Q: The target is a bacterial MarR family transcriptional regulator, with the sequence MKNNDYEVRILSSLRRVIRSVDIYSKKLNTELGLTTPQLLCLHALAKSENMILTDLAREVNLGVSTVNGIIDRLEAKHLLTRNRSAEDRRKVSLEISFTGKEIIAKAPSLLQDKLSASLSELSDSEQLAITESLELVVKLMEAEKIDASPNLFPGDHAASDG

The starting minibinder is SEPEELQRLFSDLIAAVEREGGRSPEGVAEFKRRFSPLVDRVEELSEDDADRVVDEVLFGAELLRNPEVKSYVVERLNRAAREARRREQ

The two are predicted to dock like this:
């Protein structure tokens, strides 16, 4: 009886988190014409000038071929440029353009940046409690292996389709 | 909408092949047969819609463990985005 109340609260909270990702992705697309993976790549490039492709792929936790395609699409939008190193032709460095920097300035804050800022205001014990609770939820849902999967970002538009 | 419907269809196919079909040649062949018509529909989208579908689907495709399937998905979808761009000018 009372544990049914907790179950409802947990499931509702998870749905709100999932919906916030969907709302963010839709807003980014309608306002700026960008995808979430594109914005993640631009943010990484804005923080670290002249990254090489393999470093960017590691930073955003995507395969190199996948990031290369995202970079192709961003380059076509003139939001970044590719530069081949004069010293090592196998190294391709990526430079965010002025237009790319303007887009980042207009973009909604990344959800993870908002969370990070809020977490830093909590005590260590509060952060630990949140961490342990979420890790337990992942285990209970048998989702530990899915954590390596970015299912929450791409294609998660079911709630926004109506 | 067509882009959202395509995202769901791609995600369903990718999840299915990761669960069951990606371990046999027959499952991989069935996946490719069902995947190809969806790629054709992406090529007919506007550049912005094709980008959205391709980027979001490839983001989810990181869970694919079979390297042949993963390479096929990445190559076909990146190409579809290029084709949509070329058609739109």
């Amino acid at each position: 009886m009372k544990n049914n109340d907790y179950e409802v609260r947990i499931l509702s909270s998870l749905r709100r988190v999932i919906r916030s990702v969907d709302i963010y992705s839709k807003k980014l697309n309608t306002e700026l014409g960008l995808t979430t993976p594109q914005l993640l790549c631009l943010h990484a490039l804005a923080k670290s000038e002249n990254m090489i492709l393999t470093d960017l792929a590691r930073e955003v936790n995507l395969g190199v071929s996948t990031v290369n395609g995202i970079i192709d699409r961003l380059e076509a939008k003139h939001l970044l440029t590719r530069n081949r190193s004069a010293e090592d032709r196998r190294k391709v460095s990526l430079e965010i353009s002025f237009t790319g920097k303007e887009i980042i300035a207009k973009a909604p804050s990344l959800l993870q940046d908002k969370l990070s800022a809020s977490l830093s205001e909590l005590s260590d014990s509060e952060q630990l409690a949140i961490t342990e609770s979420l890790e337990l939820v992942v285990k209970l849902m048998e989702a530990e292996k899915i954590d390596a999967s970015p299912n929450l970002f791409p294609g998660d538009h079911a709630a926004s389709d109506g | 909408s067509e882009p959202e419907e395509l995202q769901r269809l791609f995600s369903d196919l990718i999840a299915a092949v990761e669960r069951e079909g990606g371990r046999s040649p027959e499952g991989v062949a069935e996946f490719k047969r069902r995947f190809s018509p969806l790629v054709d529909r992406v090529e007919e989208l506007s550049e912005d819609d094709a980008d959205r579908v391709v980027d979001e689907v490839l983001f989810g495709a990181e869970l694919l463990r079979n390297p042949e399937v993963k390479s096929y998905v990445v190559e076909r979808l990146n190409r579809a985005a290029r084709e949509a761009r070329r058609r739109e000018q």

A: Every structure and outcome discussed here is a computational prediction, not a measurement.

Q: The first trial changes the binder's E to F at position 56 and N to T at position 78. What happens?

A: A large predicted loss. E56, in helix 3, only grazes the target, while N78, in helix 4, hydrogen bonds to target R73. Threonine may be too short for that bond, but the variant cannot be placed reliably, and either edit could be responsible.

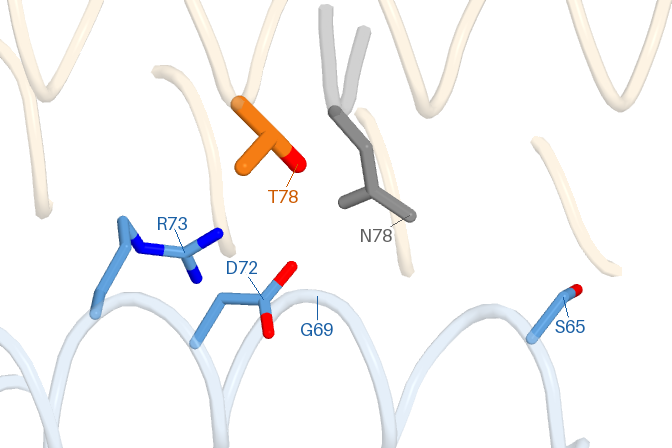
N to T at position 78 near target S65, G69, D72 and R73, with the old side chain gray, the new one orange and target residues blue. In every panel, a dashed line is a polar contact in that particular model; the text goes by what most predictions agree on, which may be fewer bonds.

Q: What about D to V at position 55 with L to M at position 63?

A: The predicted loss is large. Both sit in helix 3. D55 hydrogen bonds to target T35 and Q38 and forms a salt bridge with R73, which valine cannot do. L63 has no consistent partner. Losing those polar bonds is the likelier cause, though the variant's binding mode is uncertain.

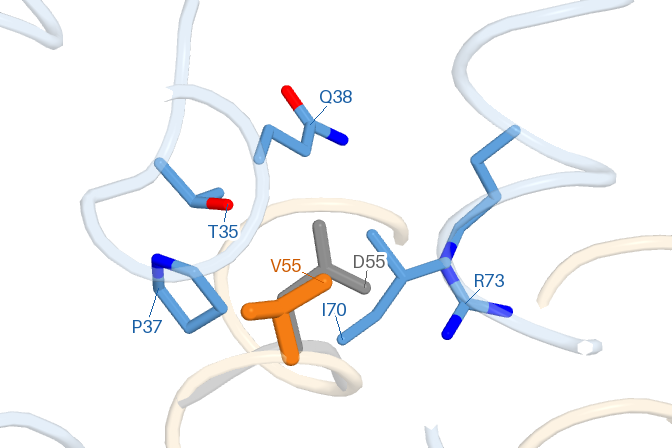
D to V at position 55, overlaid on the earlier pose, with target T35, Q38 and R73.

Q: And R to T at position 52, with D to V at position 55?

A: Again a large predicted loss, with no dependable placement. Replacing R52, in helix 3, removes the side chain that hydrogen bonds to target N29. The valine shared with the previous trial casts further suspicion on removing D55.

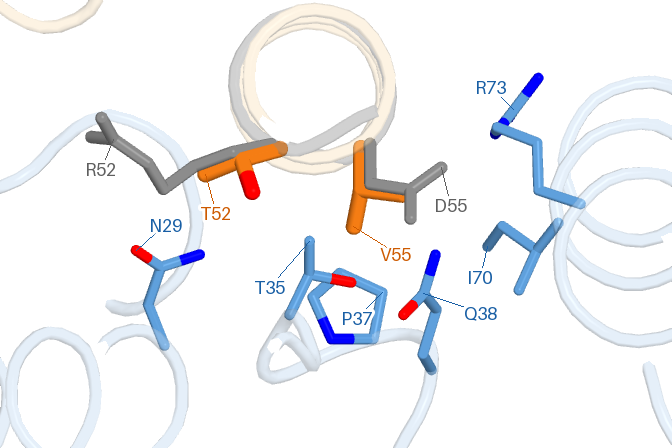
D to V at position 55 and R to T at position 52, overlaid on the earlier pose, with target N29, T35, Q38 and R73.

Q: How do R to F at position 52 and L to A at position 58 fare?

A: They bring a predicted gain and become the running best. F52 gives up the hydrogen bond and only brushes target N29 and T35. In helix 3, A58 keeps little of leucine's contact with target T66. The binder shifts, and its V74 now meets T66. Better seating may explain the gain, but neither edit can be credited alone.

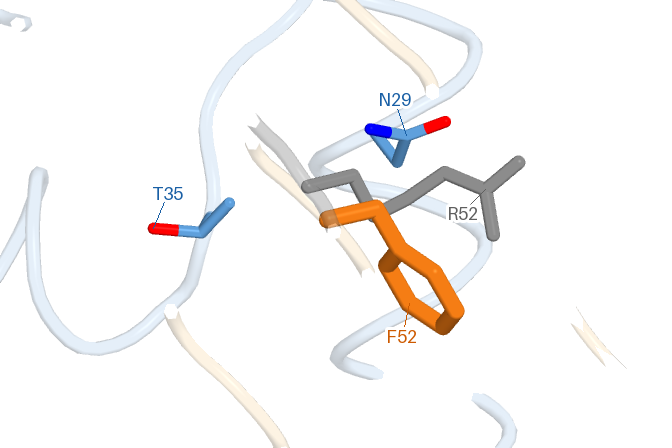
R to F at position 52, with target N29 and T35.

Q: Next come F to N at position 52 and E to H at position 62.

A: That pair gives a large predicted loss. N52 rests against target T35. H62, in helix 3, still touches target L62 but lacks glutamate's hydrogen bonds to T66 and the G63 backbone, a site that probably suits a carboxylate. The binder moves, also losing the salt bridge from its D48 to target K77 and the bond from its N78 to the target's S65 backbone.

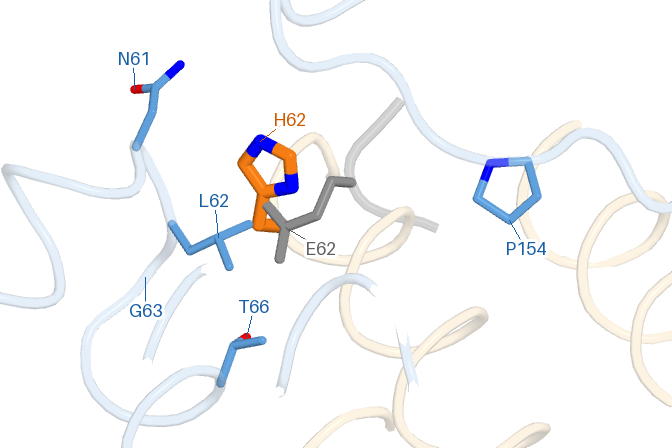
E to H at position 62, with target L62, G63 and T66.

Q: What follows from D to F at position 55 and R to Y at position 85?

A: A large predicted loss, leaving the complex poorly defined. Phenylalanine cannot reproduce D55's polar bonds and may crowd the site by target T35 and P37. The other edit replaces R85, in helix 4, which lies against target A76, so the blame cannot be divided.

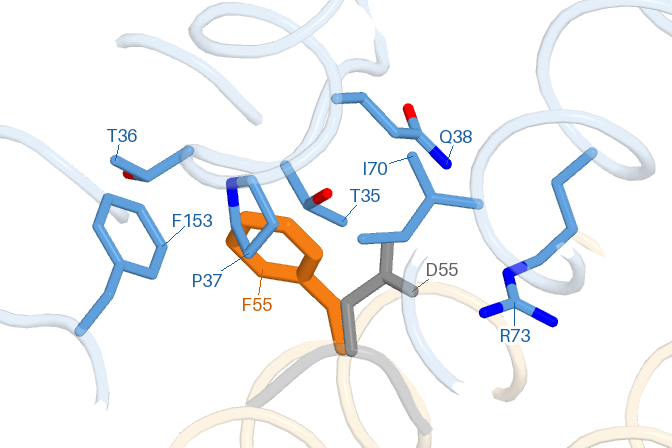
D to F at position 55, overlaid on the earlier pose, with target T35, P37, Q38 and R73.

Q: And D to Y at position 55 with L to T at position 63?

A: Here too the predicted loss is large, and no trustworthy arrangement emerges. Tyrosine can hydrogen bond but lacks aspartate's charge and compactness. In the running best, binder L63 lies against target I146, D147 and A148, so the smaller threonine may cost something as well.

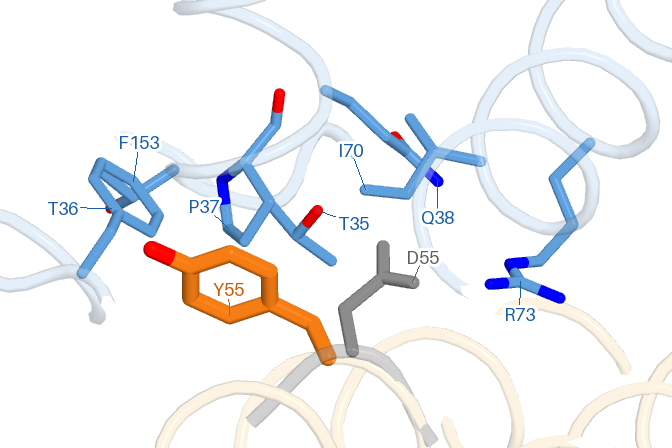
D to Y at position 55, overlaid on the earlier pose, with target T35, Q38 and R73.

Q: What does V to P at position 74 do alone?

A: It produces a predicted loss. V74, in helix 4, sits against target S65 and T66, whereas proline hardly reaches them and the binder shifts. Proline also lacks the backbone NH used in helical hydrogen bonding, so it may distort the helix.

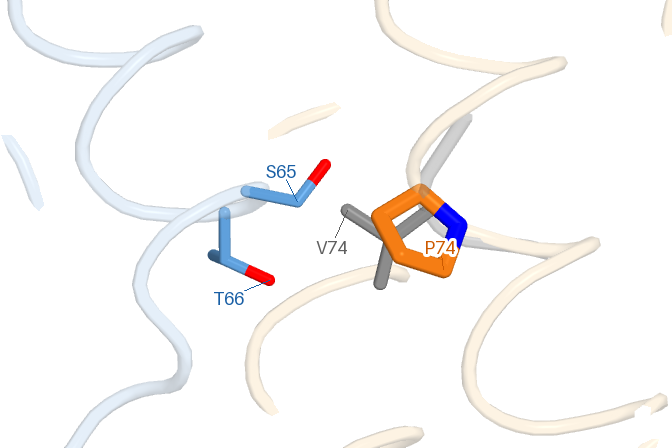
V to P at position 74, with target S65 and T66.

Q: How about L to E at position 63 and A to R at position 81?

A: The result is a large predicted loss. Glutamate puts negative charge where leucine meets target I146, D147 and A148. Arginine puts positive charge in helix 4 where alanine skims target R73. Either could be repelled, but the modelled complex is too uncertain to tell.

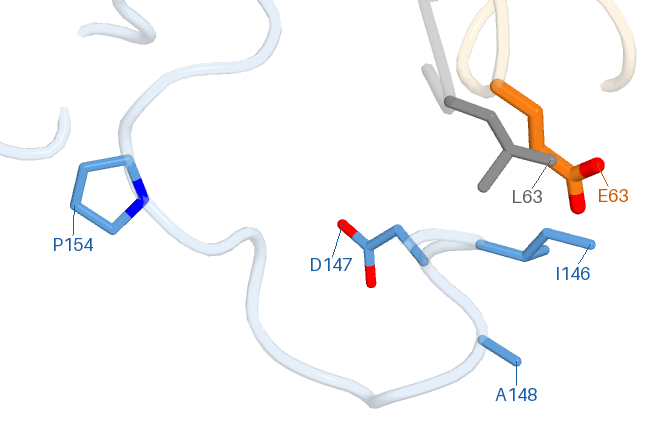
L to E at position 63, with target I146, D147 and A148.

Q: Then F to I at position 59 and A to F at position 81?

A: A predicted loss. In the running best, F59 in helix 3 contacts target F153, and isoleucine adds P37 and L62. Binder F81 leans on target R73. As the binder shifts, its V54 gains R73 and its E62 gains T66, but its D48 loses the K77 salt bridge, D51 stops resting on R73, and D55 leaves P37. The new contacts apparently do not repay the old.

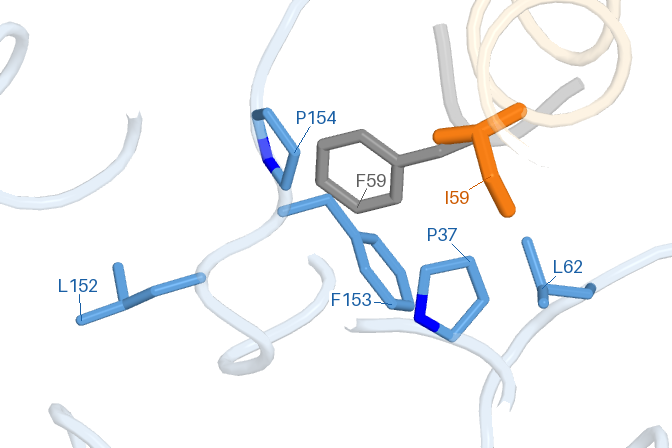
F to I at position 59, with target P37, L62 and F153.

Q: What of E to K at position 4 and D to E at position 55?

A: They give a large predicted loss, with no reliable docking. E4, in helix 1, is only just in reach of target K26, which lysine might repel. Glutamate keeps D55's charge but is longer, suggesting that reach matters there too, though the paired edit prevents certainty.

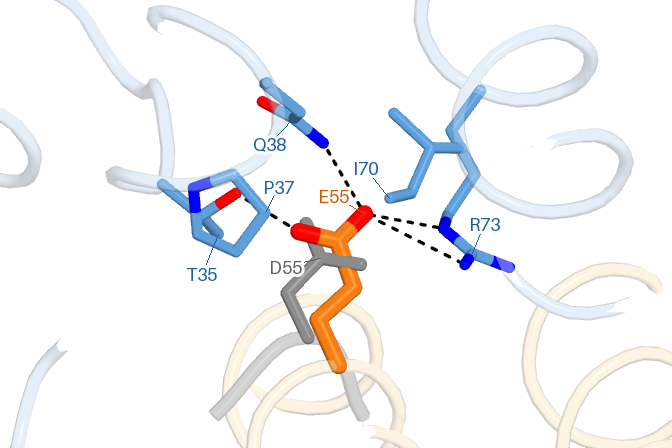
D to E at position 55, with target T35, Q38 and R73.

Q: And V to H at position 74 with R to W at position 85?

A: A large loss is predicted. Rings replace the valine against target S65 and T66 and the flexible arginine against A76. Their shapes may fit poorly, but without a credible complex the contacts cannot settle it.

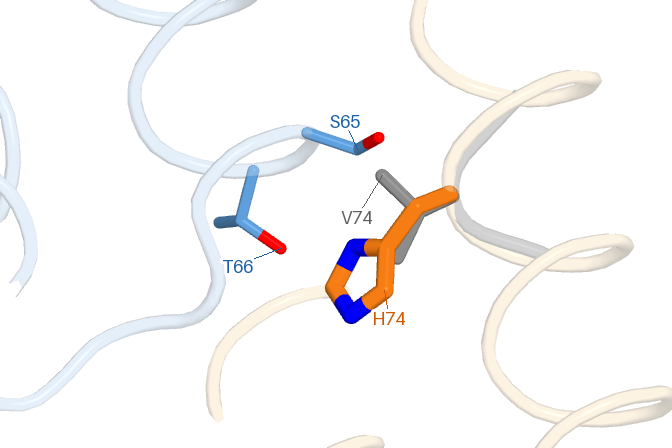
V to H at position 74, overlaid on the earlier pose, with target S65 and T66.

Q: What happens with F to V at position 59 and E to D at position 62?

A: This is a predicted gain, and both edits join the running best. V59 trades target F153 for the nonpolar P37 and L62. D62 keeps the hydrogen bonds to T66 and the G63 backbone, and rests against T66 instead of L62. The binder shifts, and its V74 leaves T66. Shorter side chains may let helix 3 settle while keeping its polar bonds, though their separate effects are unknown.

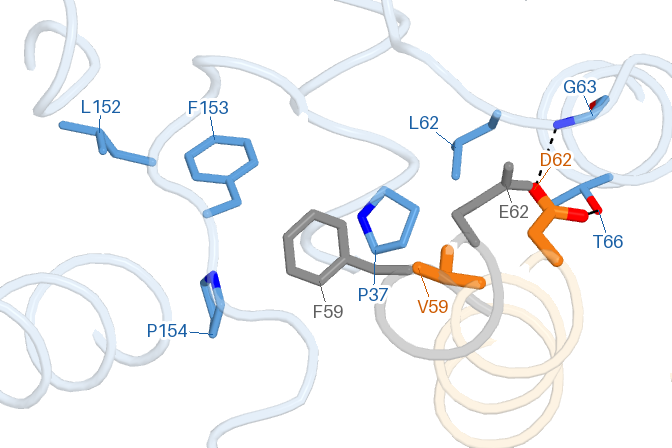
E to D at position 62 and F to V at position 59, with target P37, L62, G63, T66 and F153.

Q: What about D to F at position 51?

A: It leads to a predicted loss. D51, in helix 3, hydrogen bonds to target Q38, lies against R73 and forms a salt bridge with K77. Phenylalanine touches R73, A76 and K77 but makes neither polar bond. Binder D48 also loses its bridge to K77, and D55 its contact with P37. This basic patch seems to prefer negative charge to bulk.

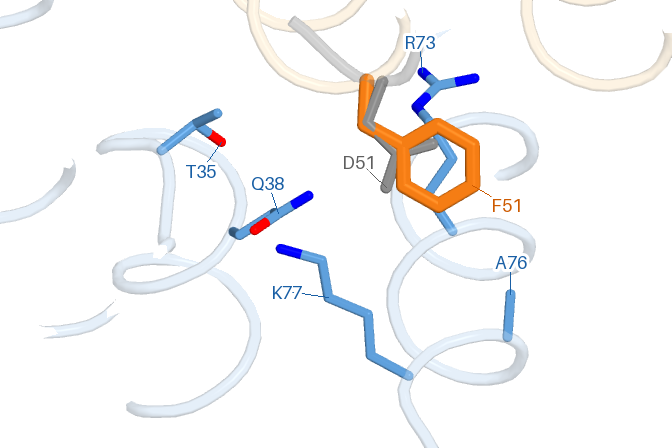
D to F at position 51, with target Q38, R73, A76 and K77.

Q: And V to L at position 74?

A: Leucine delivers a predicted gain and enters the running best. Both residues touch target S65, so the contacts do not explain the difference. Leucine favors helices more than valine does, which may help.

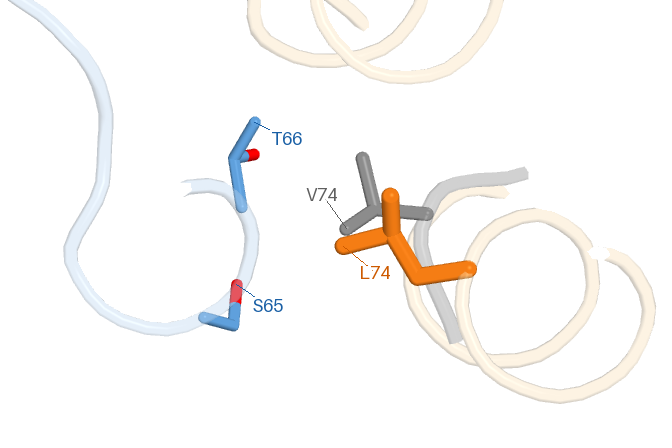
V to L at position 74, with target S65 and T66.

Q: How do D to I at position 51 and L to I at position 74 fare?

A: Together they are a predicted loss. I51 still touches target R73 but forfeits the bonds to Q38 and K77, while I74 meets T66 as well as S65. In the shifted binder, N78 bonds to the target's S65 backbone and A81 meets R73, but D48 loses K77 and D62 no longer rests against T66. As with phenylalanine, removing D51's charge is a plausible cause.

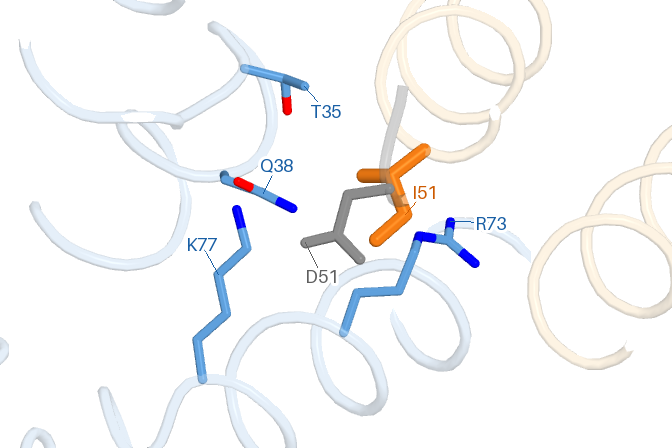
D to I at position 51, with target Q38, R73 and K77.

Q: Which design is best overall?

A: The one carrying F52, A58, V59, D62 and L74, a large predicted gain over the start, with a confidently modelled interface: SEPEELQRLFSDLIAAVEREGGRSPEGVAEFKRRFSPLVDRVEELSEDDADFVVDEVAVGADLLRNPEVKSYVLERLNRAAREARRREQ

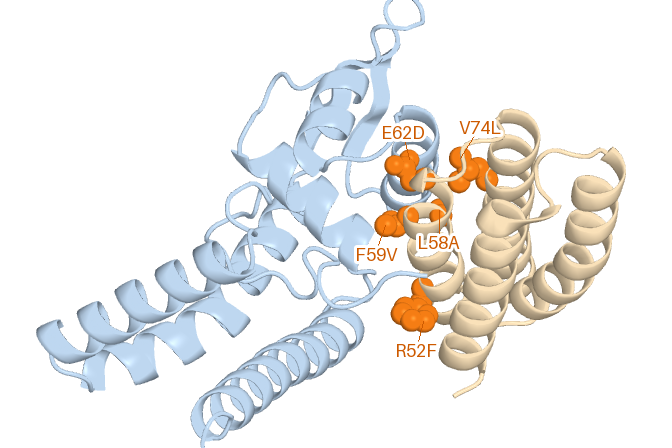
The final complex, with the target pale blue, the binder pale orange and side chains that differ from the start as orange spheres.

Q: What does this target want from a binder?

A: The predictions favor an acidic face on helix 3: D48 and D51 toward target K77, D55 bonding to T35, Q38 and R73, and D62 bonding to T66 and the G63 backbone. Beside these, they favor a small nonpolar V59 against target P37, L62 and H157, with F52 and A58 accepted as a pair. On helix 4, they favor L74 against target S65 and retain N78 bonding to R73 and R85 against A76.

They disfavor nonpolar residues at binder position 51 and proline at 74. Every replacement of D55 or L63 comes with a large predicted loss, always alongside another edit, so both are safest kept. Above all, the predictions argue against trading salt bridges and hydrogen bonds on that acidic face for extra nonpolar contact.